A tryptophan on a helix of the target lay among the loops of the starting binder, with lysines, an arginine and a few acidic and hydrophobic side chains nearby. Our target was a DUF1048 domain-containing protein from Actinomycetes, and our binder was a nanobody of 125 residues.

The target sequence, possibly just one domain of the protein: MFVTDMIEQKKHFKRYKARKEQLPKPYRKVMDAVERYFWNFASAKGDSVLRLLDDTLDLMEQAAADSTAIRDIVGDDPVEFAEELMRNYPETLWIDKERERLTKTINGIAGDHDDRGPAAR

The starting nanobody: QVQLVESGGGSVQAGGSLRLSCAASGYTLFIYAMGWFRQAPGKEREGVAALNVDDGSTYYADSVKGRFTVSLDNAKNTVYLQMNSLKPEDTALYYCAAVLVAIDDYLDPESFDYWGQGTQVTVSA

Computed backbone of the complex, before any changes:
């Protein structure tokens, strides 16, 4: 089963790349940039990232078919655009897991700390 | 993510050969390209050799063409750099690099996201 899942993921990723290559160049470059951003936050489970990539590519394909201007797709904040897409797949985000780990670790050590002197809030 | 571990560095006299290895682990299924970069003291990191994992295309800096060969063992997720006819100017810290997304310039360090710690190659006259 595990080996079969890896083979299927590889086939899926190859199909994704082939679909991406068919995008008109401006949309393909946006897709490449957003994909690169996603990989920096991906967890060890690659199949969740593949679903995120598929959904993002579906959006880019539709936008290209409609001749939607790039700025109208991504808005004024490309990072927020990418992170909004990532919110539909929170299990892909190792950074949220690390944020949670940091919080739990410090809360376990500190509790409601009075020893650090006055807090600003 | 992707972890990269280089090996095979060392000291050799001019004209000699070395073979570097870089083993990848983690998200290796999604690697788009792998490459070798080097940095001599006081210089910027520069591309040496790279390959596209899907189609096997290779890319070389002009200074190493005909002397260096990059290759990939997909079964081991390992990229190699065979370095022949070594010159003192090949002396540098050699880094393996990888990226999971399509890139345009395979010899630009800015194209790659994942890096090993590097392995030293020293070529004495």
């Amino acid at each position: 089963m595990f080996v079969t899942d890896m083979i299927e993921q590889k086939k899926h990723f190859k199909r994704y790349k082939a679909r991406k290559e068919q995008l008109p160049k401006p949309y393909r470059k946006v897709m490449d940039a957003v994909e690169r951003y996603f990989w920096n936050f991906a967890s060890a489970k690659g199949d969740s990232v593949l679903r995120l990539l598929d959904d993002t590519l579906d959006l880019m394909e539709q936008a290209a078919a409609d001749s939607t201007a790039i700025r109208d797709i991504v808005g004024d904040d490309p990072v927020e655009f990418a992170e909004e897409l990532m919110r539909n797949y929170p299990e892909t985000l190792w950074i949220d897991k690390e944020r949670e780990r940091l919080t739990k670790t410090i809360n376990g050590i500190a509790g409601d700390h009075d020893d650090r002197g006055p807090a600003a809030r | 993510q992707v972890q990269l571990v280089e090996s095979g560095g060392g000291s050799v006299q001019a004209g000699g050969s070395l073979r570097l290895s870089c083993a990848a682990s983690g998200y290796t299924l999604f690697i788009y390209a792998m490459g070798w970069f080097r940095q001599a003291p006081g210089k910027e990191r520069e591309g040496v050799a790279a390959l596209n994992v899907d189609d096997g295309s290779t890319y070389y800096a002009d200074s190493v063409k005909g002397r260096f060969t990059v290759s990939l063992d997909n079964a081991k997720n390992t990229v190699y750099l065979q370095m022949n006819s070594l010159k003192p100017e090949d002396t540098a810290l050699y880094y393996c690099a990888a990226v999971l997304v399509a890139i345009d310039d395979y010899l630009d360090p800015e194209s790659f996201d994942y890096w090993g710690q590097g392995t030293q190659v020293t070529v004495s006259a």

Every structure here was computed, and every verdict on binding was a prediction from a modelled interface, with nothing measured. Residues are numbered sequentially along each chain, not by an antibody scheme.

That tryptophan was Trp39. At the outset it met the binder's Tyr27 and Phe30 from the CDR1 loop, and Leu100 and Tyr114 from CDR3. A script chose the replacements, and each design was made from, and compared with, the best one so far, which I'll call the parent.

## Tyr114 to Asn

The predicted effect of Tyr114 to Asn was that binding got neither stronger nor weaker. The tyrosine had made a hydrogen bond to the backbone of the target's Trp39. The model could not place the new design reliably, so the fate of that bond was unclear. The parent stayed.

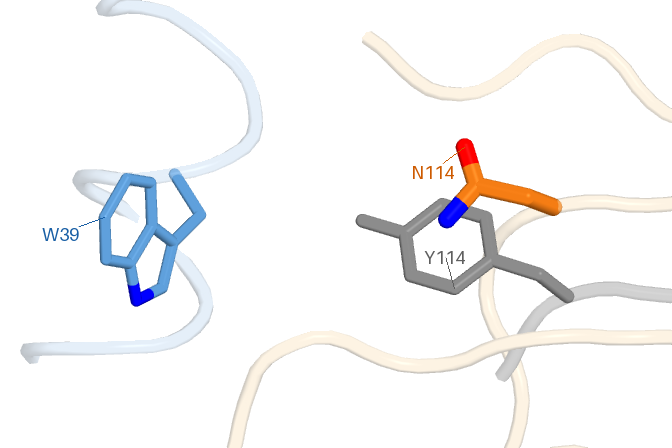
Tyr114 to Asn beside Trp39, with the old side chain gray, the new one orange and the target's residues blue. Only one of the repeated predictions is pictured each time, with dashes for its possible hydrogen bonds; the discussion ignores those that don't recur across predictions.

## Asp104 to Arg

Asp104 to Arg was likely, relative to the parent, detrimental to binding. This CDR3 aspartate had formed a salt bridge with the target's Lys29. The new arrangement was uncertain, but putting a positive charge opposite a lysine plausibly turned attraction into repulsion.

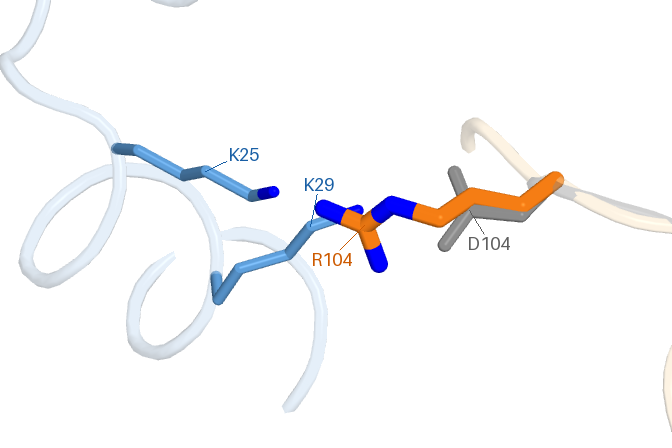
Asp104 to Arg, laid onto the parent's pose, with the target's Lys25 and Lys29.

## Leu29 to Gln

Owing to Leu29 to Gln, the modelled complex strengthened. In CDR1, the leucine had rested against the target's Met6. Glutamine kept that contact, lay against Lys10 and hydrogen-bonded to Gln9, while the binder's Phe30 also gained contact with Gln9. An amide on a flexible stem seemed to suit this partly greasy, partly polar patch. This design became the parent.

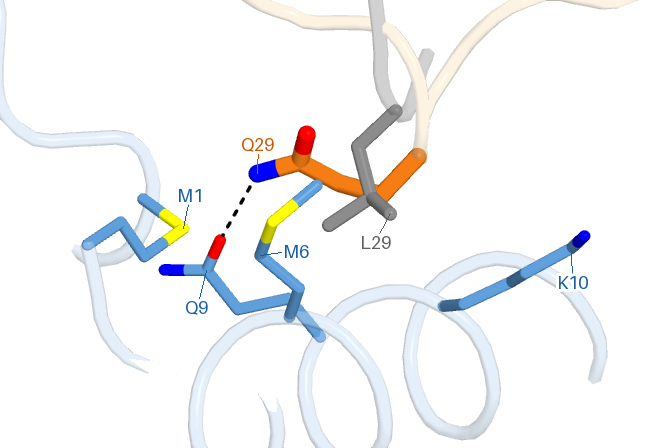
Leu29 to Gln among the target's Met1, Met6, Gln9 and Lys10.

## Leu100 to Phe

The expected effect of Leu100 to Phe was to leave binding about where it was. Both side chains lay against the target's Trp39. Meanwhile the binder's Tyr27 lost contact with that tryptophan and gained a hydrogen bond to the backbone of Lys45, so gains and losses may have cancelled. Leucine stayed in the parent.

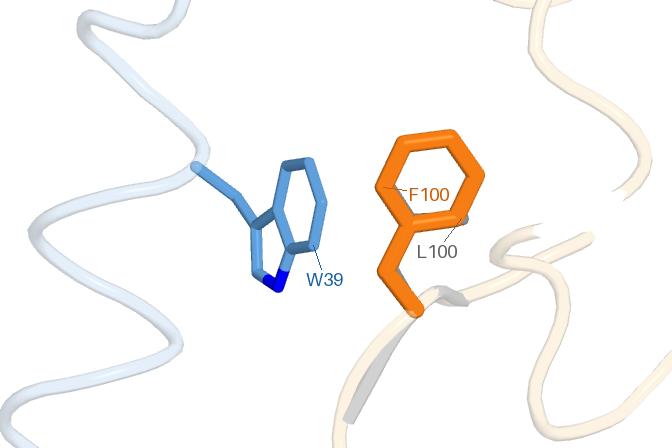
Leu100 to Phe next to the target's Trp39.

## Asp54 to Asn

Asp54 to Asn was predicted to be detrimental to binding. The aspartate, in CDR2, had made a salt bridge with the target's Lys17. Asparagine has nearly the same shape without the charge, which suggested that the charge mattered, although the model gave no dependable picture of the new contacts.

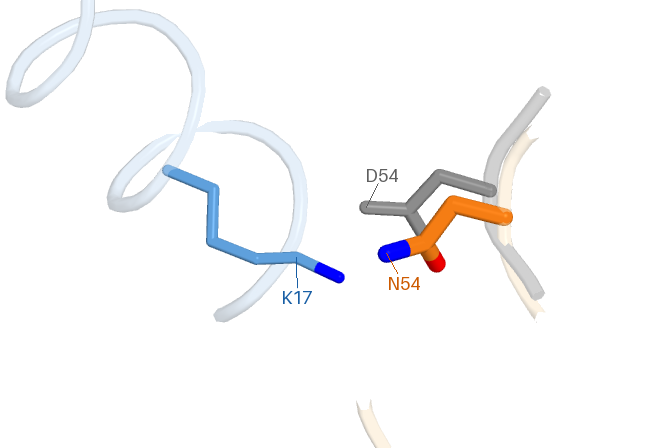
Asp54 to Asn opposite the target's Lys17.

## Ala102 to Lys

With Ala102 to Lys, the computed complex weakened. The small CDR3 alanine had only grazed the target's Lys20 and Asp32. We might have imagined a lysine reaching that aspartate, but no trustworthy pose emerged. Crowding or repulsion from Lys20 were possible reasons.

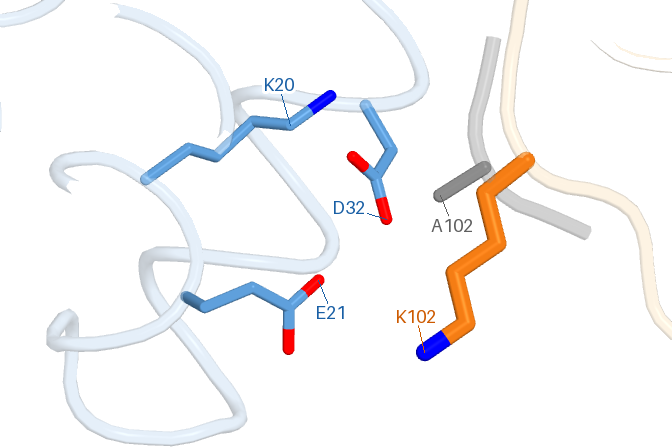
Ala102 to Lys near the target's Lys20, Glu21 and Asp32.

## Val101 to Glu

The predicted effect of Val101 to Glu was that binding got much weaker. Valine had nestled against the target's Asp32, Glu35 and Arg36. Charged neighbours need not call for a charged partner, since their stems also offer hydrocarbon surface. The glutamate's position was unresolved, but the nearby acids probably repelled it more than the arginine could compensate.

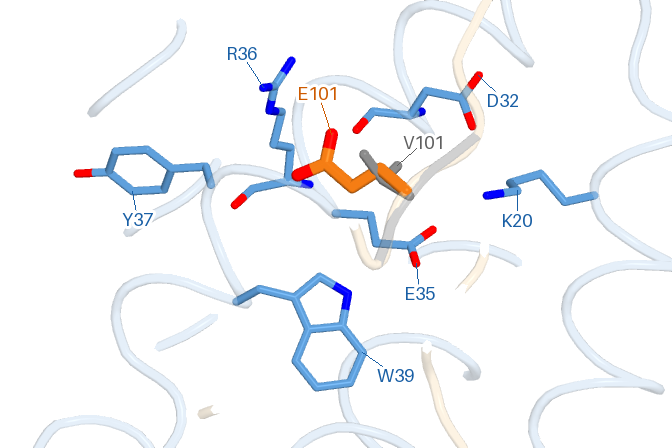
Val101 to Glu, laid onto the parent's pose, with target residues including Asp32, Glu35, Arg36 and Trp39.

## Phe30 to Lys

Phe30 to Lys was likely, relative to the parent, severely detrimental to predicted binding. The ring had sat among the target's Gln9, Phe13, Trp39, Gly46 and Leu50, a largely hydrophobic pocket. The model could not settle on an arrangement with lysine. Presumably the pocket lost a well-fitting ring and offered little to stabilize a charge.

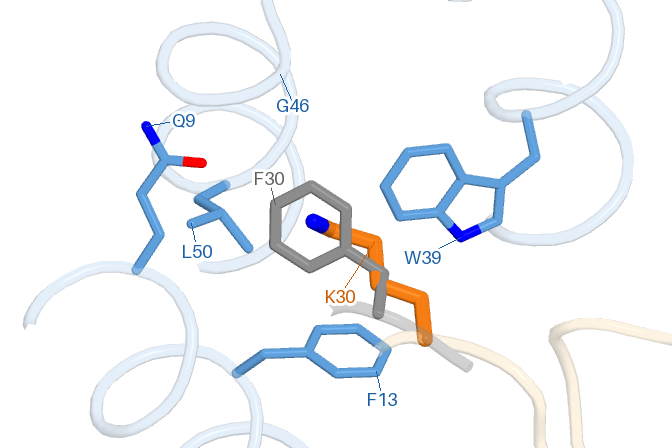
Phe30 to Lys among the target's Gln9, Phe13, Trp39, Gly46 and Leu50.

## Leu100 to Pro

Owing to Leu100 to Pro, the complex was predicted to weaken. Leucine had leaned on the target's Trp39, whereas the proline design could not be positioned with confidence. Proline has less reach and constrains the backbone, and either property could have disturbed this stretch of CDR3.

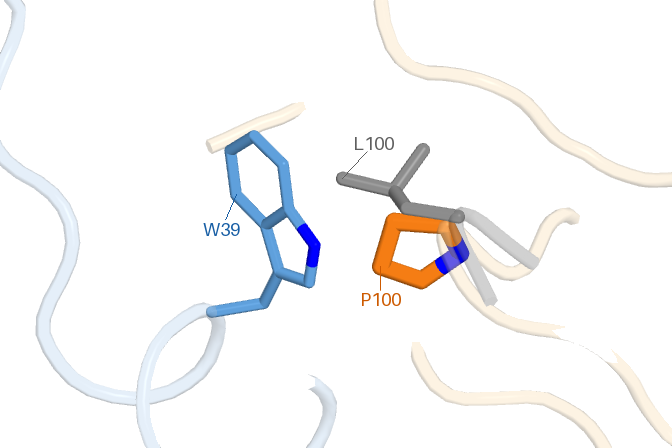
Leu100 to Pro beside the target's Trp39.

## Tyr32 to Thr

The computed effect of Tyr32 to Thr was that binding got much stronger. For all its size, the CDR1 tyrosine had only brushed the target's Lys17, while threonine made a hydrogen bond to it. A compact polar side chain apparently fitted this space better than a large ring. The parent now carried Gln29 and Thr32.

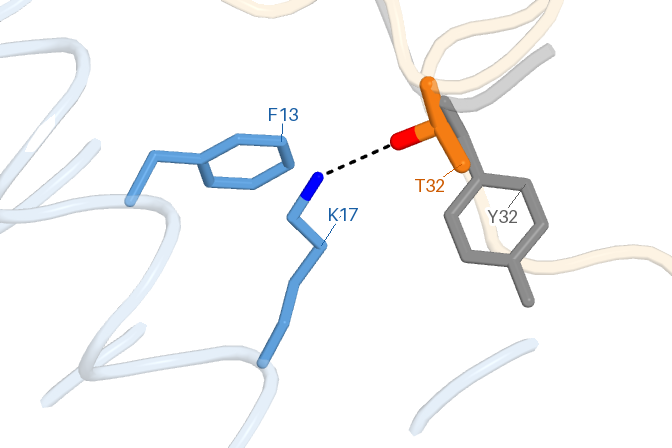
Tyr32 to Thr with the target's Phe13 and Lys17.

## Thr32 to Gln

Thr32 to Gln was expected to be detrimental to binding. The longer side chain lay against the target's Phe13 and Lys17 but gave up the hydrogen bond. Elsewhere, the binder's Gln1 and the backbone of Leu100 gained hydrogen bonds with Trp39, and Asp113 settled against Arg36. Those additions evidently did not make up for losing threonine, which we kept.

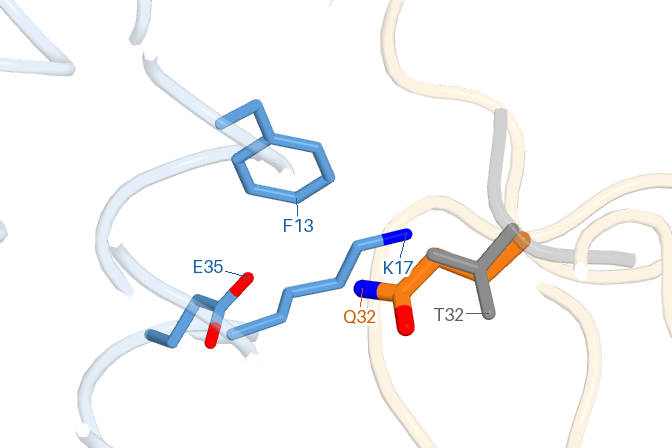
Thr32 to Gln near the target's Phe13, Lys17 and Glu35.

## Leu100 to Phe, with Thr32 present

Owing to Leu100 to Phe, the modelled complex strengthened this time. Phenylalanine again took over leucine's contact with the target's Trp39, and the binder's Tyr27 drew away from Trp39 and Ser43. A ring can pair well with a tryptophan, but the contacts did not explain why a previously neutral replacement now helped. The parents differed only at position 32, suggesting that context mattered. Phe100 joined the parent.

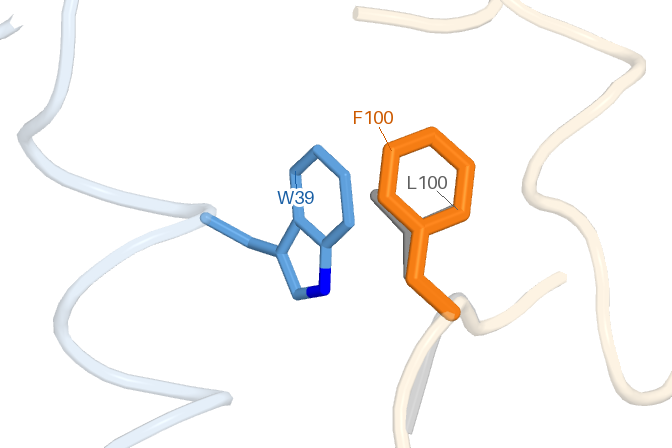
Leu100 to Phe alongside the target's Trp39.

## Tyr114 to Trp

The predicted effect of Tyr114 to Trp was that binding hardly changed. In this parent the tyrosine made only glancing contact with the target's Trp39, and the larger ring merely skimmed Trp39 and Asn40. Together with the asparagine result, this suggested that position 114 contributed little. Tyrosine stayed.

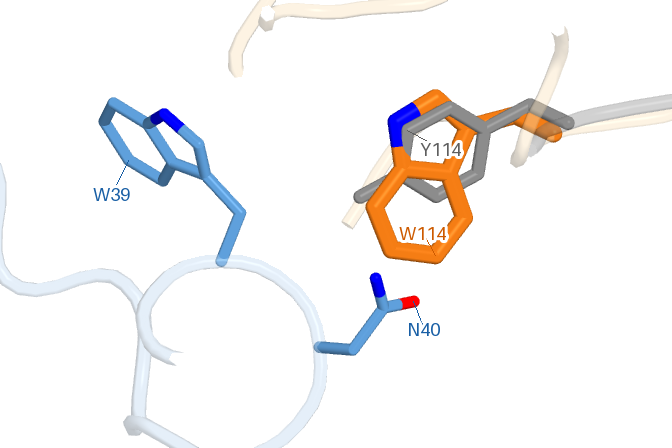
Tyr114 to Trp near the target's Trp39 and Asn40.

## Gln29 to Glu

Gln29 to Glu was likely, relative to the parent, detrimental to binding. Glutamate still lay against the target's Met6 and Lys10, but it lost the hydrogen bond to Gln9 and formed no salt bridge with the lysine. The binder's Tyr27 gained contact with Trp39 and Ala42, while Val101 lost touch with Asp32. With shape nearly unchanged, the neutral amide, which can donate hydrogen bonds, seemed to be what counted.

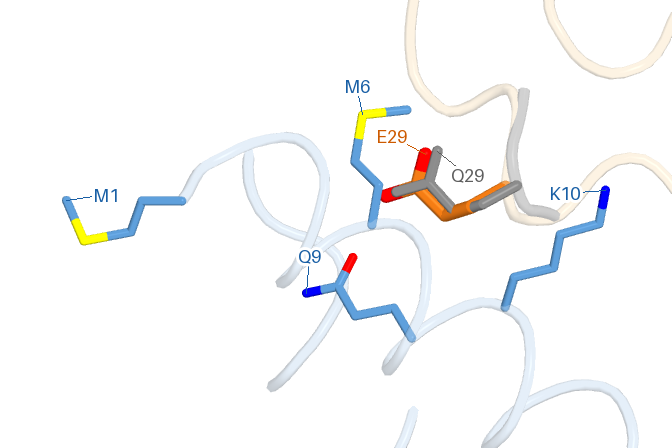
Gln29 to Glu among the target's Met1, Met6, Gln9 and Lys10.

## Thr32 to Asn

With Thr32 to Asn, the computed complex weakened. Asparagine hydrogen-bonded to the target's Lys17 just as threonine had, so the contacts did not account for the difference. The bond alone was evidently not enough, and threonine's compact, branched shape may also have mattered.

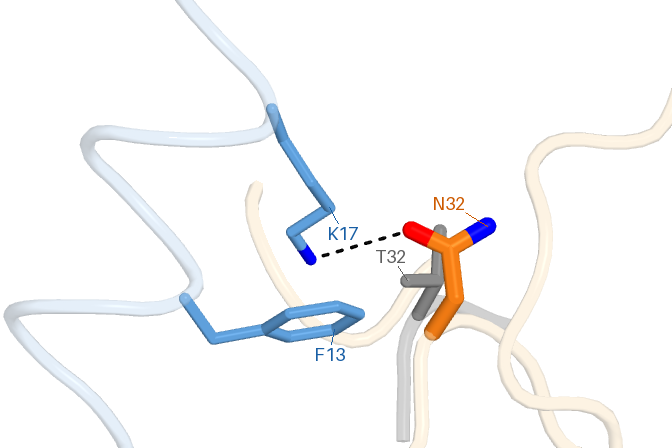
Thr32 to Asn with the target's Phe13 and Lys17.

## Gln29 to Leu

The predicted effect of Gln29 to Leu, which restored the starting residue, was that binding got much weaker. Leucine touched the target's Met6, Gln9 and Lys10, but its side chain could not hydrogen-bond, and the binder's Phe30 lost contact with Gln9. As with glutamate, contact without the bond to Gln9 appeared insufficient.

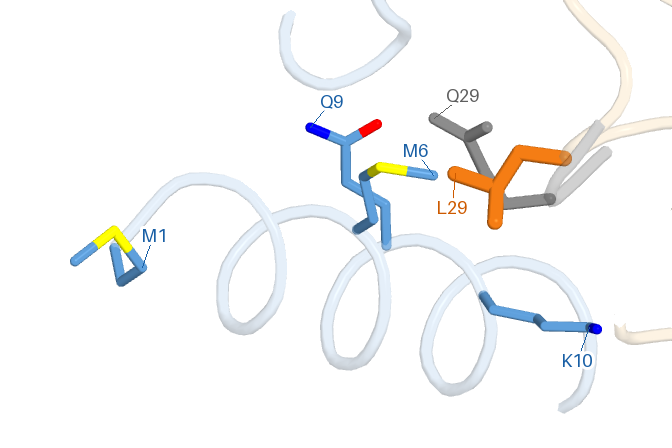
Gln29 to Leu among the target's Met1, Met6, Gln9 and Lys10.

## Asp54 to His

Asp54 to His was expected to be highly detrimental to binding. The salt bridge with the target's Lys17 disappeared, and histidine came only just within reach of Lys14 and Lys17. Like asparagine, it lacked the negative charge that this lysine-rich spot appeared to need.

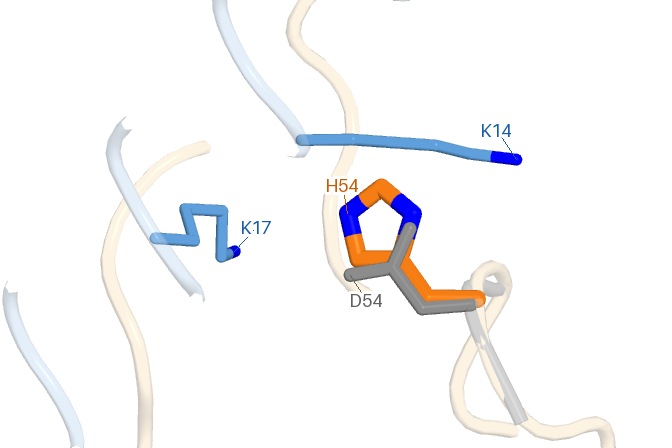
Asp54 to His near the target's Lys14 and Lys17.

## What the predictions favored

The best design overall carried Leu29 to Gln, Tyr32 to Thr and Leu100 to Phe. Its interface was modelled with confidence, and it was predicted to bind far better than the starting nanobody.

Its sequence: QVQLVESGGGSVQAGGSLRLSCAASGYTQFITAMGWFRQAPGKEREGVAALNVDDGSTYYADSVKGRFTVSLDNAKNTVYLQMNSLKPEDTALYYCAAVFVAIDDYLDPESFDYWGQGTQVTVSA

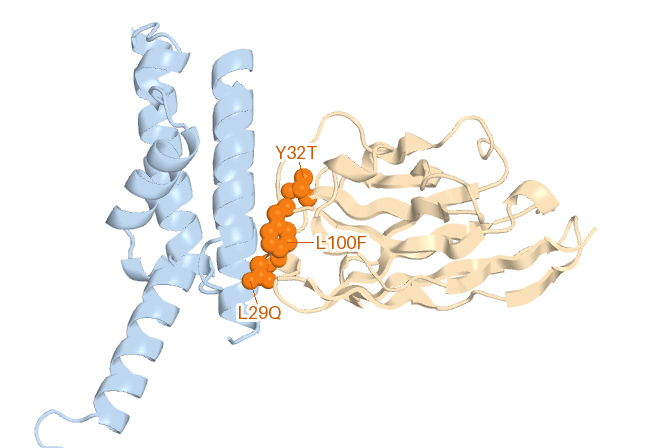
The whole final complex, with the target pale blue, the binder pale orange and the side chains that differ from the start as orange spheres.

So what did this target want? Around its Trp39, the predictions favored hydrophobic side chains: the binder's Phe30 in the pocket shared with Phe13 and Leu50, and Phe100 against the tryptophan, though that ring beat leucine only with Thr32 present. Nearby, they favored the small, uncharged Val101 against the target's Asp32, Glu35 and Arg36.

The polar positions were particular about their chemistry. The models preferred a neutral amide at binder position 29 for the target's Gln9, threonine at 32 and an acid at 54 for Lys17, and an acid at 104 for Lys29. The binder's Tyr27 against Ala44, and its Glu110, Ser111 and Asp113 bonded to Arg36, completed the interface but were never varied. Position 114 seemed tolerant.

The predictions argued against lysine at 30 or 102, glutamate at 101, proline at 100, and removing or reversing the charge at 54 or 104. They also discouraged leucine or glutamate at 29, and tyrosine or an amide at 32, even one that kept the hydrogen bond to the target's Lys17.